Notes on a computed minibinder for an archaeal nitrite reductase small subunit, NirD

The most distinctive residue at this site is a loop histidine in a Cys-Pro-Leu-His motif, a sequence typical of Rieske-type iron-sulfur domains. It belongs to the target, the NirD small subunit.

Target sequence: MVFIEVCSRYEIDKDSSKFININNKELALFNIDNEFFAVDNTCPHQGGSLSEGEIHQEEVTCPLHCWMFNIKSGQCLNIPSIKVKTYKIKVENEKILVDL

The binder is an 89-residue helical minibinder.

Starting binder sequence: SRALRNLERVYEKVRRAILEFKRANGGVSSEDAIFALKRVLFKLAKELMDKEVKRQLLKVFSENDTFDELLEGVDRWKEEAERELRRRQ

In silico complex, binder last:
Amino acid sequence: MVFIEVCSRYEIDKDSSKFININNKELALFNIDNEFFAVDNTCPHQGGSLSEGEIHQEEVTCPLHCWMFNIKSGQCLNIPSIKVKTYKIKVENEKILVDL
Amino acid sequence: SRALRNLERVYEKVRRAILEFKRANGGVSSEDAIFALKRVLFKLAKELMDKEVKRQLLKVFSENDTFDELLEGVDRWKEEAERELRRRQ
């Protein structure tokens, strides 16, 4: 378990996302109702960028084929057996850290 | 109202894009044709002012994989969205 600082919590507004590329991993970080979540940035369907998706409440819609994912669980709403990988997050001293 | 005019404008653009893609592909809903169309449709949906109305349109796009399914879904969505926006006014 290795938490790595990726950004300040203030770099992600409420109901927004941020793309992070660190240690050759591409992540989409989300601020949902002042809680932070991280998932793989690449949509498992055909590679769309989830950080460029449309956020509604706790869902994100991939810009390529409009597949929808629950940001907290990573579950695809279109095909529930499909998930995007989620990552553990903690906030320390106003910094967001991710367990890659 | 601005929301209703915005809805009508986006609806017309979405419907036109689906029909143009359908014509260009001889009515054949191949995966590649639907893929290219959905990229266009996603960008058009972002022009909607109302967030819930936009979410419902994106849901139509995510659930439908043929030109005819998309047309029917968009038309049904437009009627419901129009009713919802009029009710809030």
């Amino acid at each position: 378990m290795v938490f790595i600082e990726v950004c300040s919590r203030y770099e992600i507004d409420k109901d927004s996302s941020k793309f992070i590329n660190i240690n050759n991993k591409e992540l989409a970080l989300f601020n949902i109702d002042n809680e932070f979540f991280a998932v793989d940035n690449t949509c498992p369907h055909q590679g769309g960028s989830l950080s460029e998706g449309e956020i509604h409440q706790e869902e994100v819609t991939c810009p390529l084929h409009c597949w929808m994912f629950n940001i907290k669980s990573g579950q695809c709403l279109n095909i529930p057996s499909i998930k995007v990988k989620t990552y553990k997050i903690k906030v320390e001293n106003e910094k967001i850290l991710v367990d890659l | 109202s601005r929301a209703l005019r915005n809805l009508e404008r986006v609806y017309e653009k979405v419907r036109r894009a689906i029909l143009e893609f359908k014509r260009a592909n001889g009515g054949v809903s191949s995966e590649d044709a639907i893929f290219a169309l959905k990229r266009v449709l996603f960008k058009l949906a972002k022009e909607l002012m109302d967030k819930e109305v936009k979410r419902q349109l994106l849901k139509v796009f995510s659930e439908n994989d043929t030109f005819d399914e998309l047309l029917e879904g968009v038309d049904r969505w437009k009627e419901e969205a129009e009713r919802e926006l009029r009710r809030r006014q």

The histidine is target H65. In the starting model, binder F35 and K38 lay against it from helix 2, with R39 beside target L64. Further along that helix, F42 reached G53, E54, T61, C62, P63 and C66 of the target. Helix 3 supplied the rest: E52 hydrogen-bonded to target H56, K54 and R55 formed salt bridges with target E54 and E59, L58 covered E54 and T61, K59 met M68, and F61 and S62 sat against C66. Structures and outcomes alike were computed, not measured: each sequence change was judged by how favorably a structure prediction model rated the resulting interface.

1. The first variant combined F35I on helix 2 with L58Q on helix 3. It was predicted to bind much more weakly, and the working design stayed as it was. F35 had rested against target H65, and L58 against E54 and T61; the new model was too uncertain to show what replaced those contacts. Putting a polar amide where leucine had been may have contributed, but the pair cannot be separated.

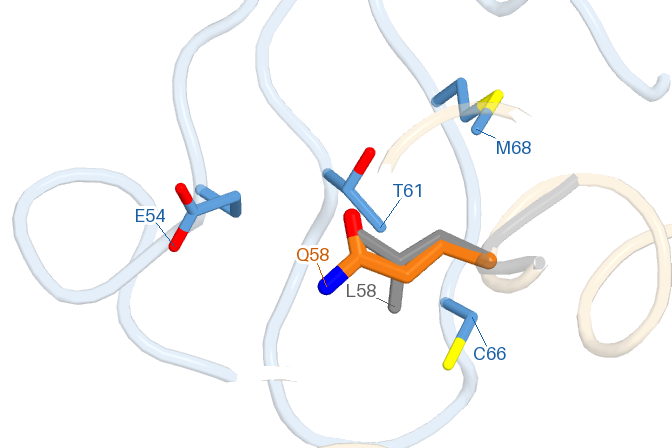
L58Q laid onto the earlier design's pose, with the old side chain gray, the new one orange and target residues E54, T61, C66 and M68 blue. These views use one predicted model apiece and draw its polar contacts as dashes; a bond that most other predictions lack is treated as absent in the text.

2. F42M and K46R, both on helix 2, came next. Predicted affinity fell sharply, so neither substitution was kept. F42 had been the broadest contact in the interface, touching six target residues, while K46 only grazed target E54. No trustworthy placement emerged for either new side chain. Methionine lacks the flat aromatic ring of phenylalanine, which may have mattered, though K46R was also present.

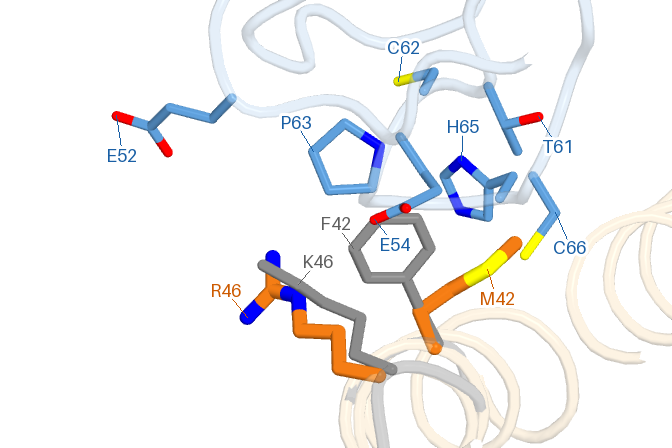
F42M and K46R laid onto the earlier design's pose, with target E52, E54, T61, C62, P63, H65 and C66.

3. F35N was then paired with K54E on helix 3. The result was a large predicted loss, and the working design was unchanged. Before the change, F35 lay against target H65 and K54 made a salt bridge with target E54. The new contacts could not be read with confidence. K54E set a negative charge near a negative target residue, so repulsion is a likely contributor.

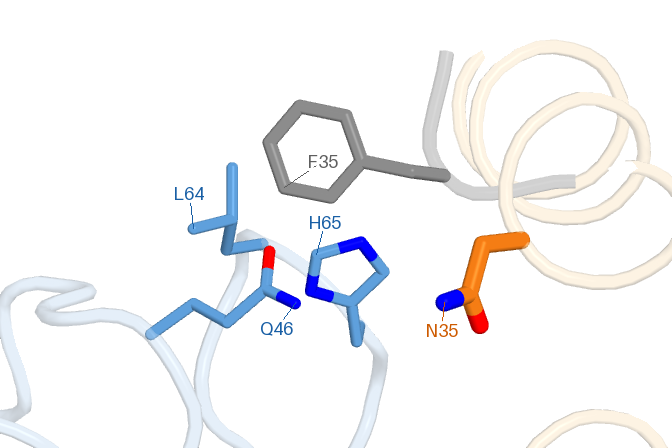
F35N in the third variant, with target Q46, L64 and H65.

4. L58Q returned, this time with S62V, one helical turn further along helix 3. This variant, too, was expected to be a far weaker binder and was set aside. L58 had covered target E54 and T61; S62 had touched C66 and hydrogen-bonded to N78. The model did not settle on a reliable arrangement. Valine's side chain cannot form a hydrogen bond, which may explain part of the loss, but the effects of the two substitutions remain entangled.

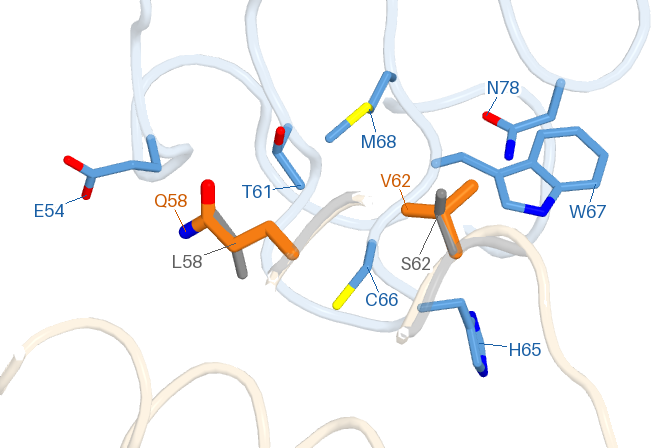
S62V and L58Q laid onto the earlier design's pose, with target E54, T61, H65, C66, W67, M68 and N78.

5. K46R was tested alone. Predicted affinity dropped steeply, and K46 stayed. The size of the drop was surprising, because K46 had made only marginal contact with target E54 and arginine keeps the positive charge. With no confident model of the variant, the contacts do not explain the result.

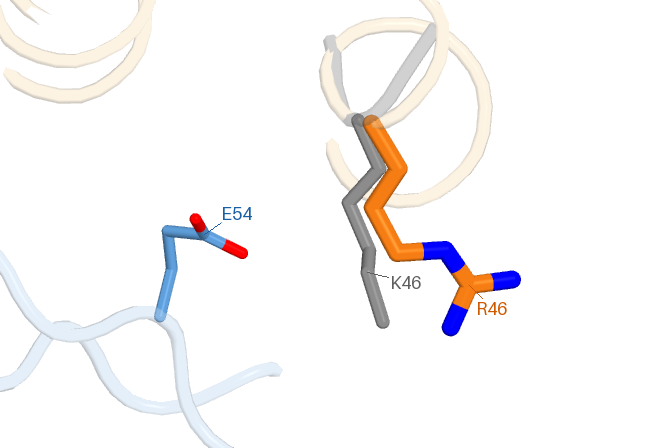
K46R laid onto the earlier design's pose, with target E54.

6. F61M changed a single helix 3 residue facing target C66. The variant was predicted to bind more weakly, and F61 was retained. M61 still touched C66, but the losses appeared elsewhere: K38 no longer lay against H65, and F42 no longer reached C62 or C66. A flexible methionine in place of a rigid ring may have let the neighboring contacts shift.

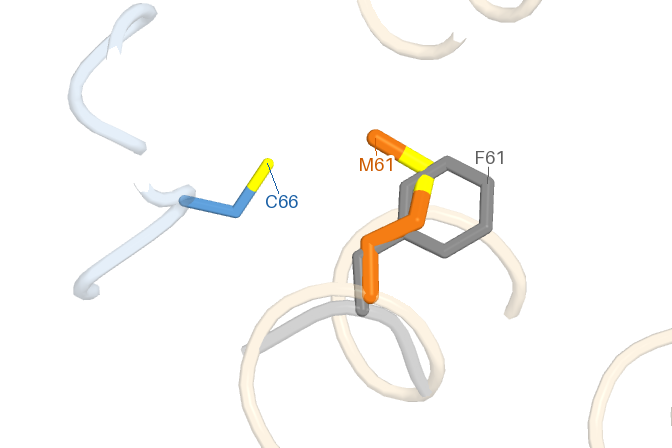
F61M, with target C66.

7. K38D on helix 2 was joined by K59H on helix 3. Together they brought a severe predicted loss, leaving the working design in place. K38 had lain along target H65 and K59 along M68, and neither replacement could be placed dependably. Both new side chains are shorter than lysine, and K38D also reverses the charge, so lost reach or altered charge may be involved. Which substitution did more is unknown.

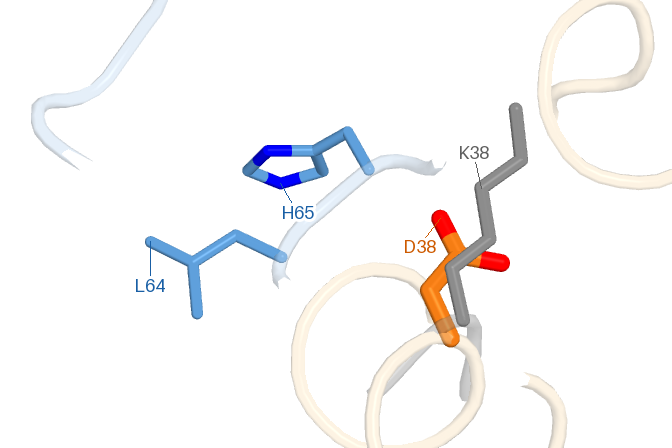
K38D, with target L64 and H65.

8. F42L tested the central helix 2 position by itself. It was predicted to bind much more weakly, so F42 was kept. The phenylalanine had spanned G53, E54, T61, C62, P63 and C66 of the target; no reliable pose showed how much of that leucine preserved. Leucine is hydrophobic but smaller and not aromatic, which suggests that greasiness alone was not enough here.

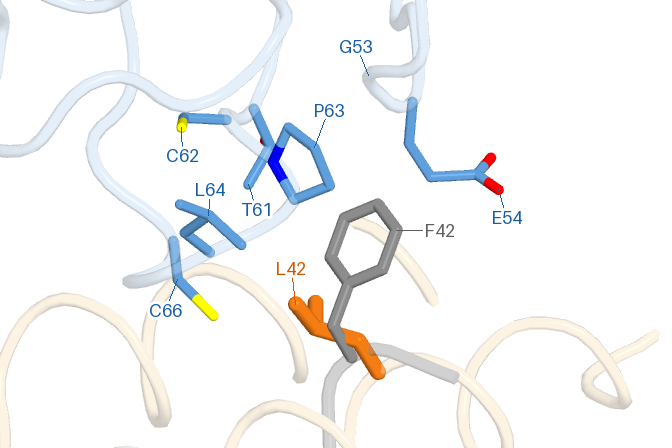
F42L, with target G53, E54, T61, C62, P63, L64 and C66.

9. F35N appeared again, now with K54R. This variant was predicted to bind more tightly and became the working design, carrying N35 and R54 forward. N35 still rested against target H65, and R54 preserved both the contact and the salt bridge with target E54. Compared with the third variant, only residue 54 differed, arginine instead of glutamate, which points to a need for positive charge there. How much F35N itself contributed is not resolved.

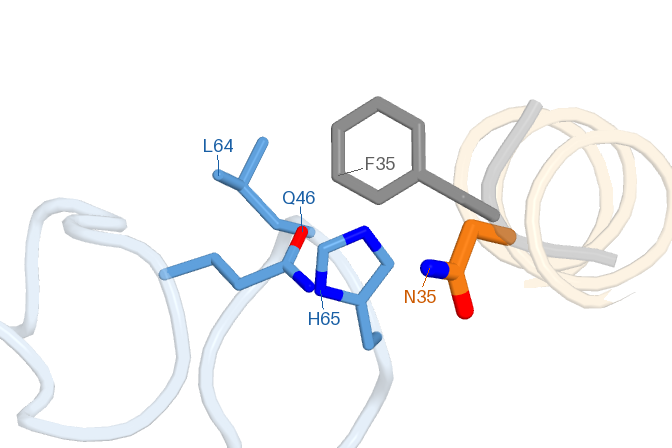
F35N in the ninth variant, with target Q46, L64 and H65.

10. F61A on helix 3 was combined with E69G on helix 4. Predicted affinity increased, and both substitutions were carried forward. A61 remained against target C66 despite its much smaller side chain, while residue 69 had no lasting target contact before or after. Binder E52 also came to rest against target H56. A large group seems not to be required at position 61, although E69G may have had an indirect effect.

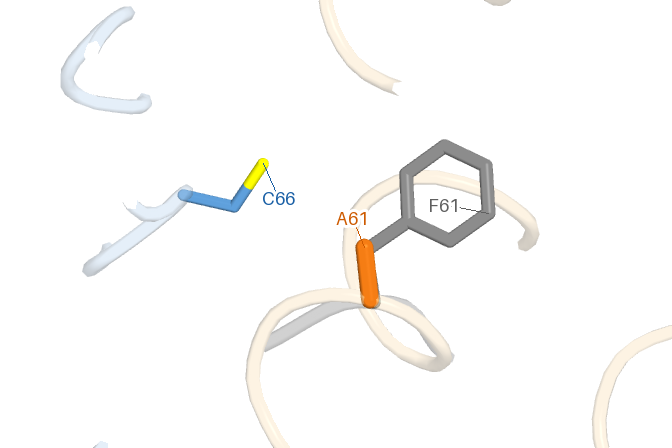
F61A, with target C66.

11. K59L and A61L placed two leucines on helix 3. The variant was expected to be a weaker binder, and K59 and A61 were kept. L59 made firmer contact with target M68 than K59 had in the working design, and L61 still met C66, yet F42 lost its contact with C62. The added bulk may have disturbed F42, but the pair does not show which leucine was responsible.

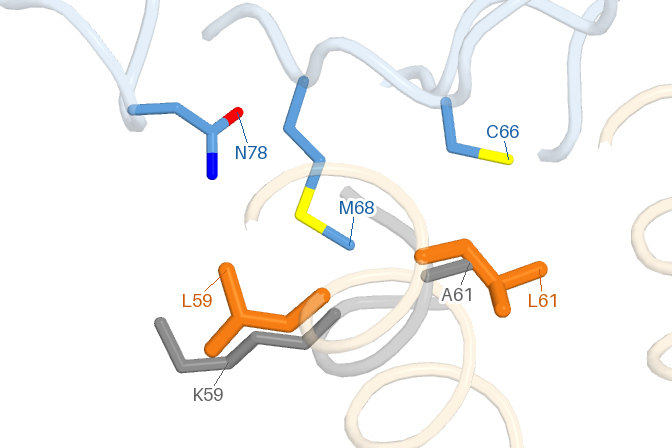
A61L and K59L, with target C66, M68 and N78.

12. F42I returned to the middle of helix 2. It caused a large predicted loss, and the phenylalanine remained. The previous side chain had touched the same six target residues as at the start, whereas the isoleucine model was too uncertain to interpret. Like leucine, isoleucine is hydrophobic without an aromatic ring, so the result is consistent with a preference for that ring.

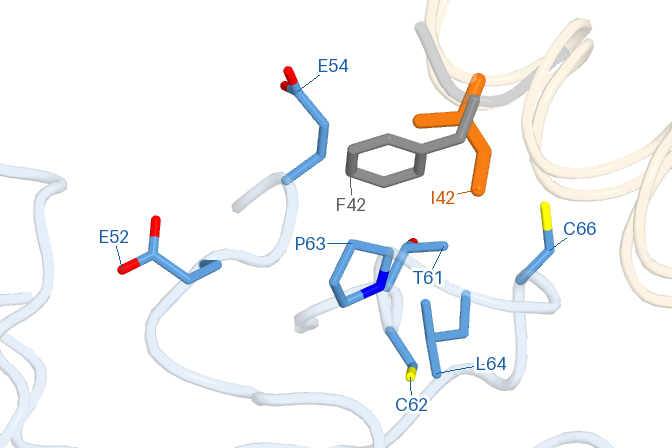
F42I, with target E52, E54, T61, C62, P63, L64 and C66.

13. N35Q and E52D each changed side-chain length by one carbon, in opposite directions. Predicted affinity was essentially unchanged, and the working design kept N35 and E52. Q35 stayed against target H65 and added a hydrogen bond to Q46. D52 kept its hydrogen bond to target H56 but lost the closer packing. A small gain and a small loss may have offset each other.

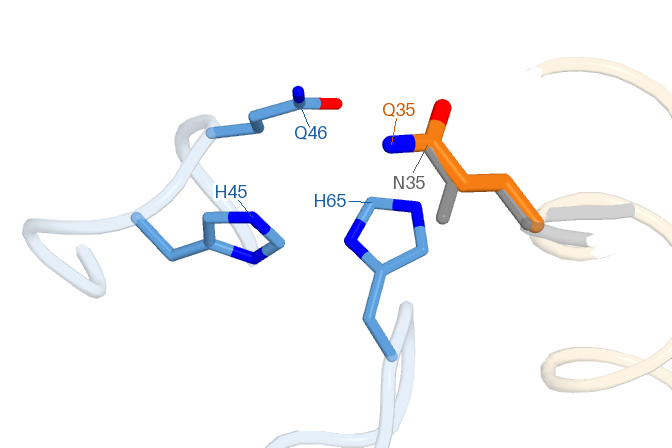
N35Q, with target H45, Q46 and H65.

14. R55Y replaced a charged helix 3 residue with an aromatic one. It was predicted to bind more tightly, and Y55 entered the working design. R55 had touched target H56 and paired with E59; Y55 lay against H56, E59 and M68 and exchanged the salt bridge for a hydrogen bond to E59. R39 gained a backbone-to-backbone hydrogen bond with L64 and another bond to H65, while the S62 side chain bonded to the backbone of C66. E52 lost its packing against H56. The tyrosine's broader contact probably outweighed the lost charge pair.

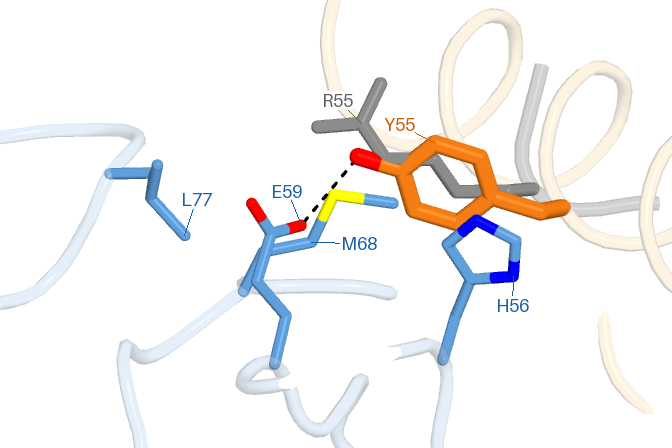
R55Y, with target H56, E59, M68 and L77.

15. N35H was paired with L58R. The variant was predicted to bind far more weakly and was not adopted. Its local contacts looked favorable: H35 touched and hydrogen-bonded to target H65, and R58 formed a salt bridge with target E54. However, residue 58 lost T61, R39 lost its hydrogen bonds to L64 and H65, and R54 no longer packed against E54. Two arginines competing for one glutamate may be part of the reason, though N35H cannot be excluded.

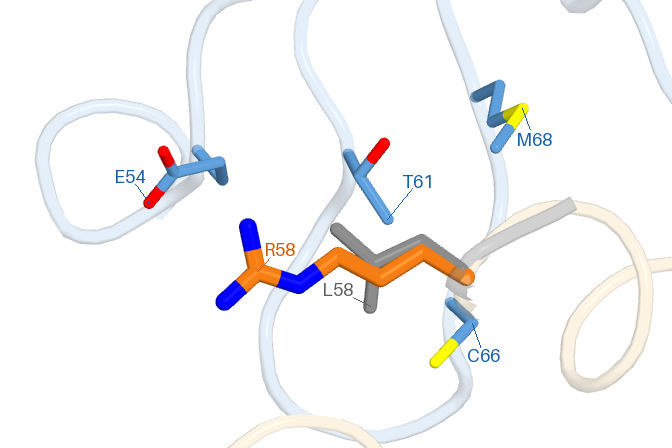
L58R, with target E54, T61, C66 and M68.

16. E31L and F42N both altered helix 2. Predicted affinity fell steeply, and the working design stood. E31 had only brushed target Q46, and L31 made no lasting contact. N42 kept P63 and C66 but lost G53, E54, T61 and C62. A small polar side chain probably cannot cover this patch as phenylalanine does, though E31L was present as well.

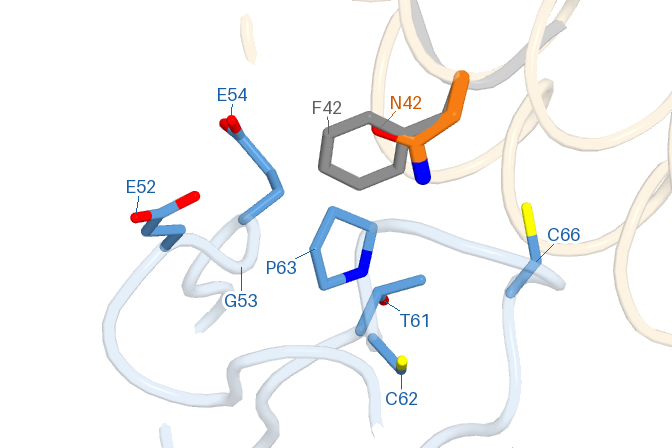
F42N, with target E52, G53, E54, T61, C62, P63 and C66.

The best design overall was the fourteenth variant, carrying F35N, K54R, R55Y, F61A and E69G. It was predicted to bind far more tightly than the starting design.

Final binder sequence: SRALRNLERVYEKVRRAILEFKRANGGVSSEDAINALKRVLFKLAKELMDKEVRYQLLKVASENDTFDGLLEGVDRWKEEAERELRRRQ

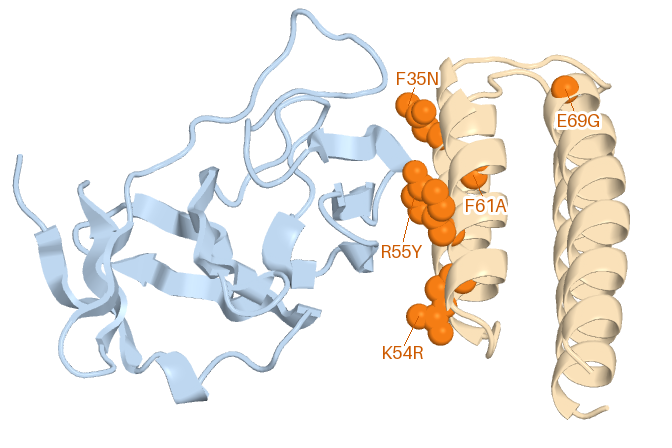
The whole final complex, with the target pale blue, the binder pale orange and the side chains that differ from the start shown as orange spheres.

What this target wants from a binder, according to the predictions, is first an aromatic anchor at position 42. F42 spans the patch from G53 to C66, and leucine and isoleucine each brought large predicted losses when tried alone. Nearby, target E54 favors positive charge: K46 and R54 both pair with it in the final model. Yet K46 did not tolerate arginine, for reasons the contacts leave open, and glutamate at 54 is best avoided.

Position 55 favors tyrosine, which reaches H56, E59 and M68. Position 58 appears to favor leucine against E54 and T61; glutamine and arginine there accompanied large losses, but always alongside another substitution. At 61, alanine suits the space by C66, while methionine was predicted to be weaker and leucine was unfavorable in a pair. S62 is worth keeping for its hydrogen bonds to C66 and N78, although S62V was never tested alone.

Around H65, asparagine or glutamine at 35 appears acceptable, with K38 and R39 completing the contact. E52 supplies a hydrogen bond to H56, which aspartate can also make. K59 lies along M68, and its replacements fared poorly only in combinations, so its own importance remains uncertain.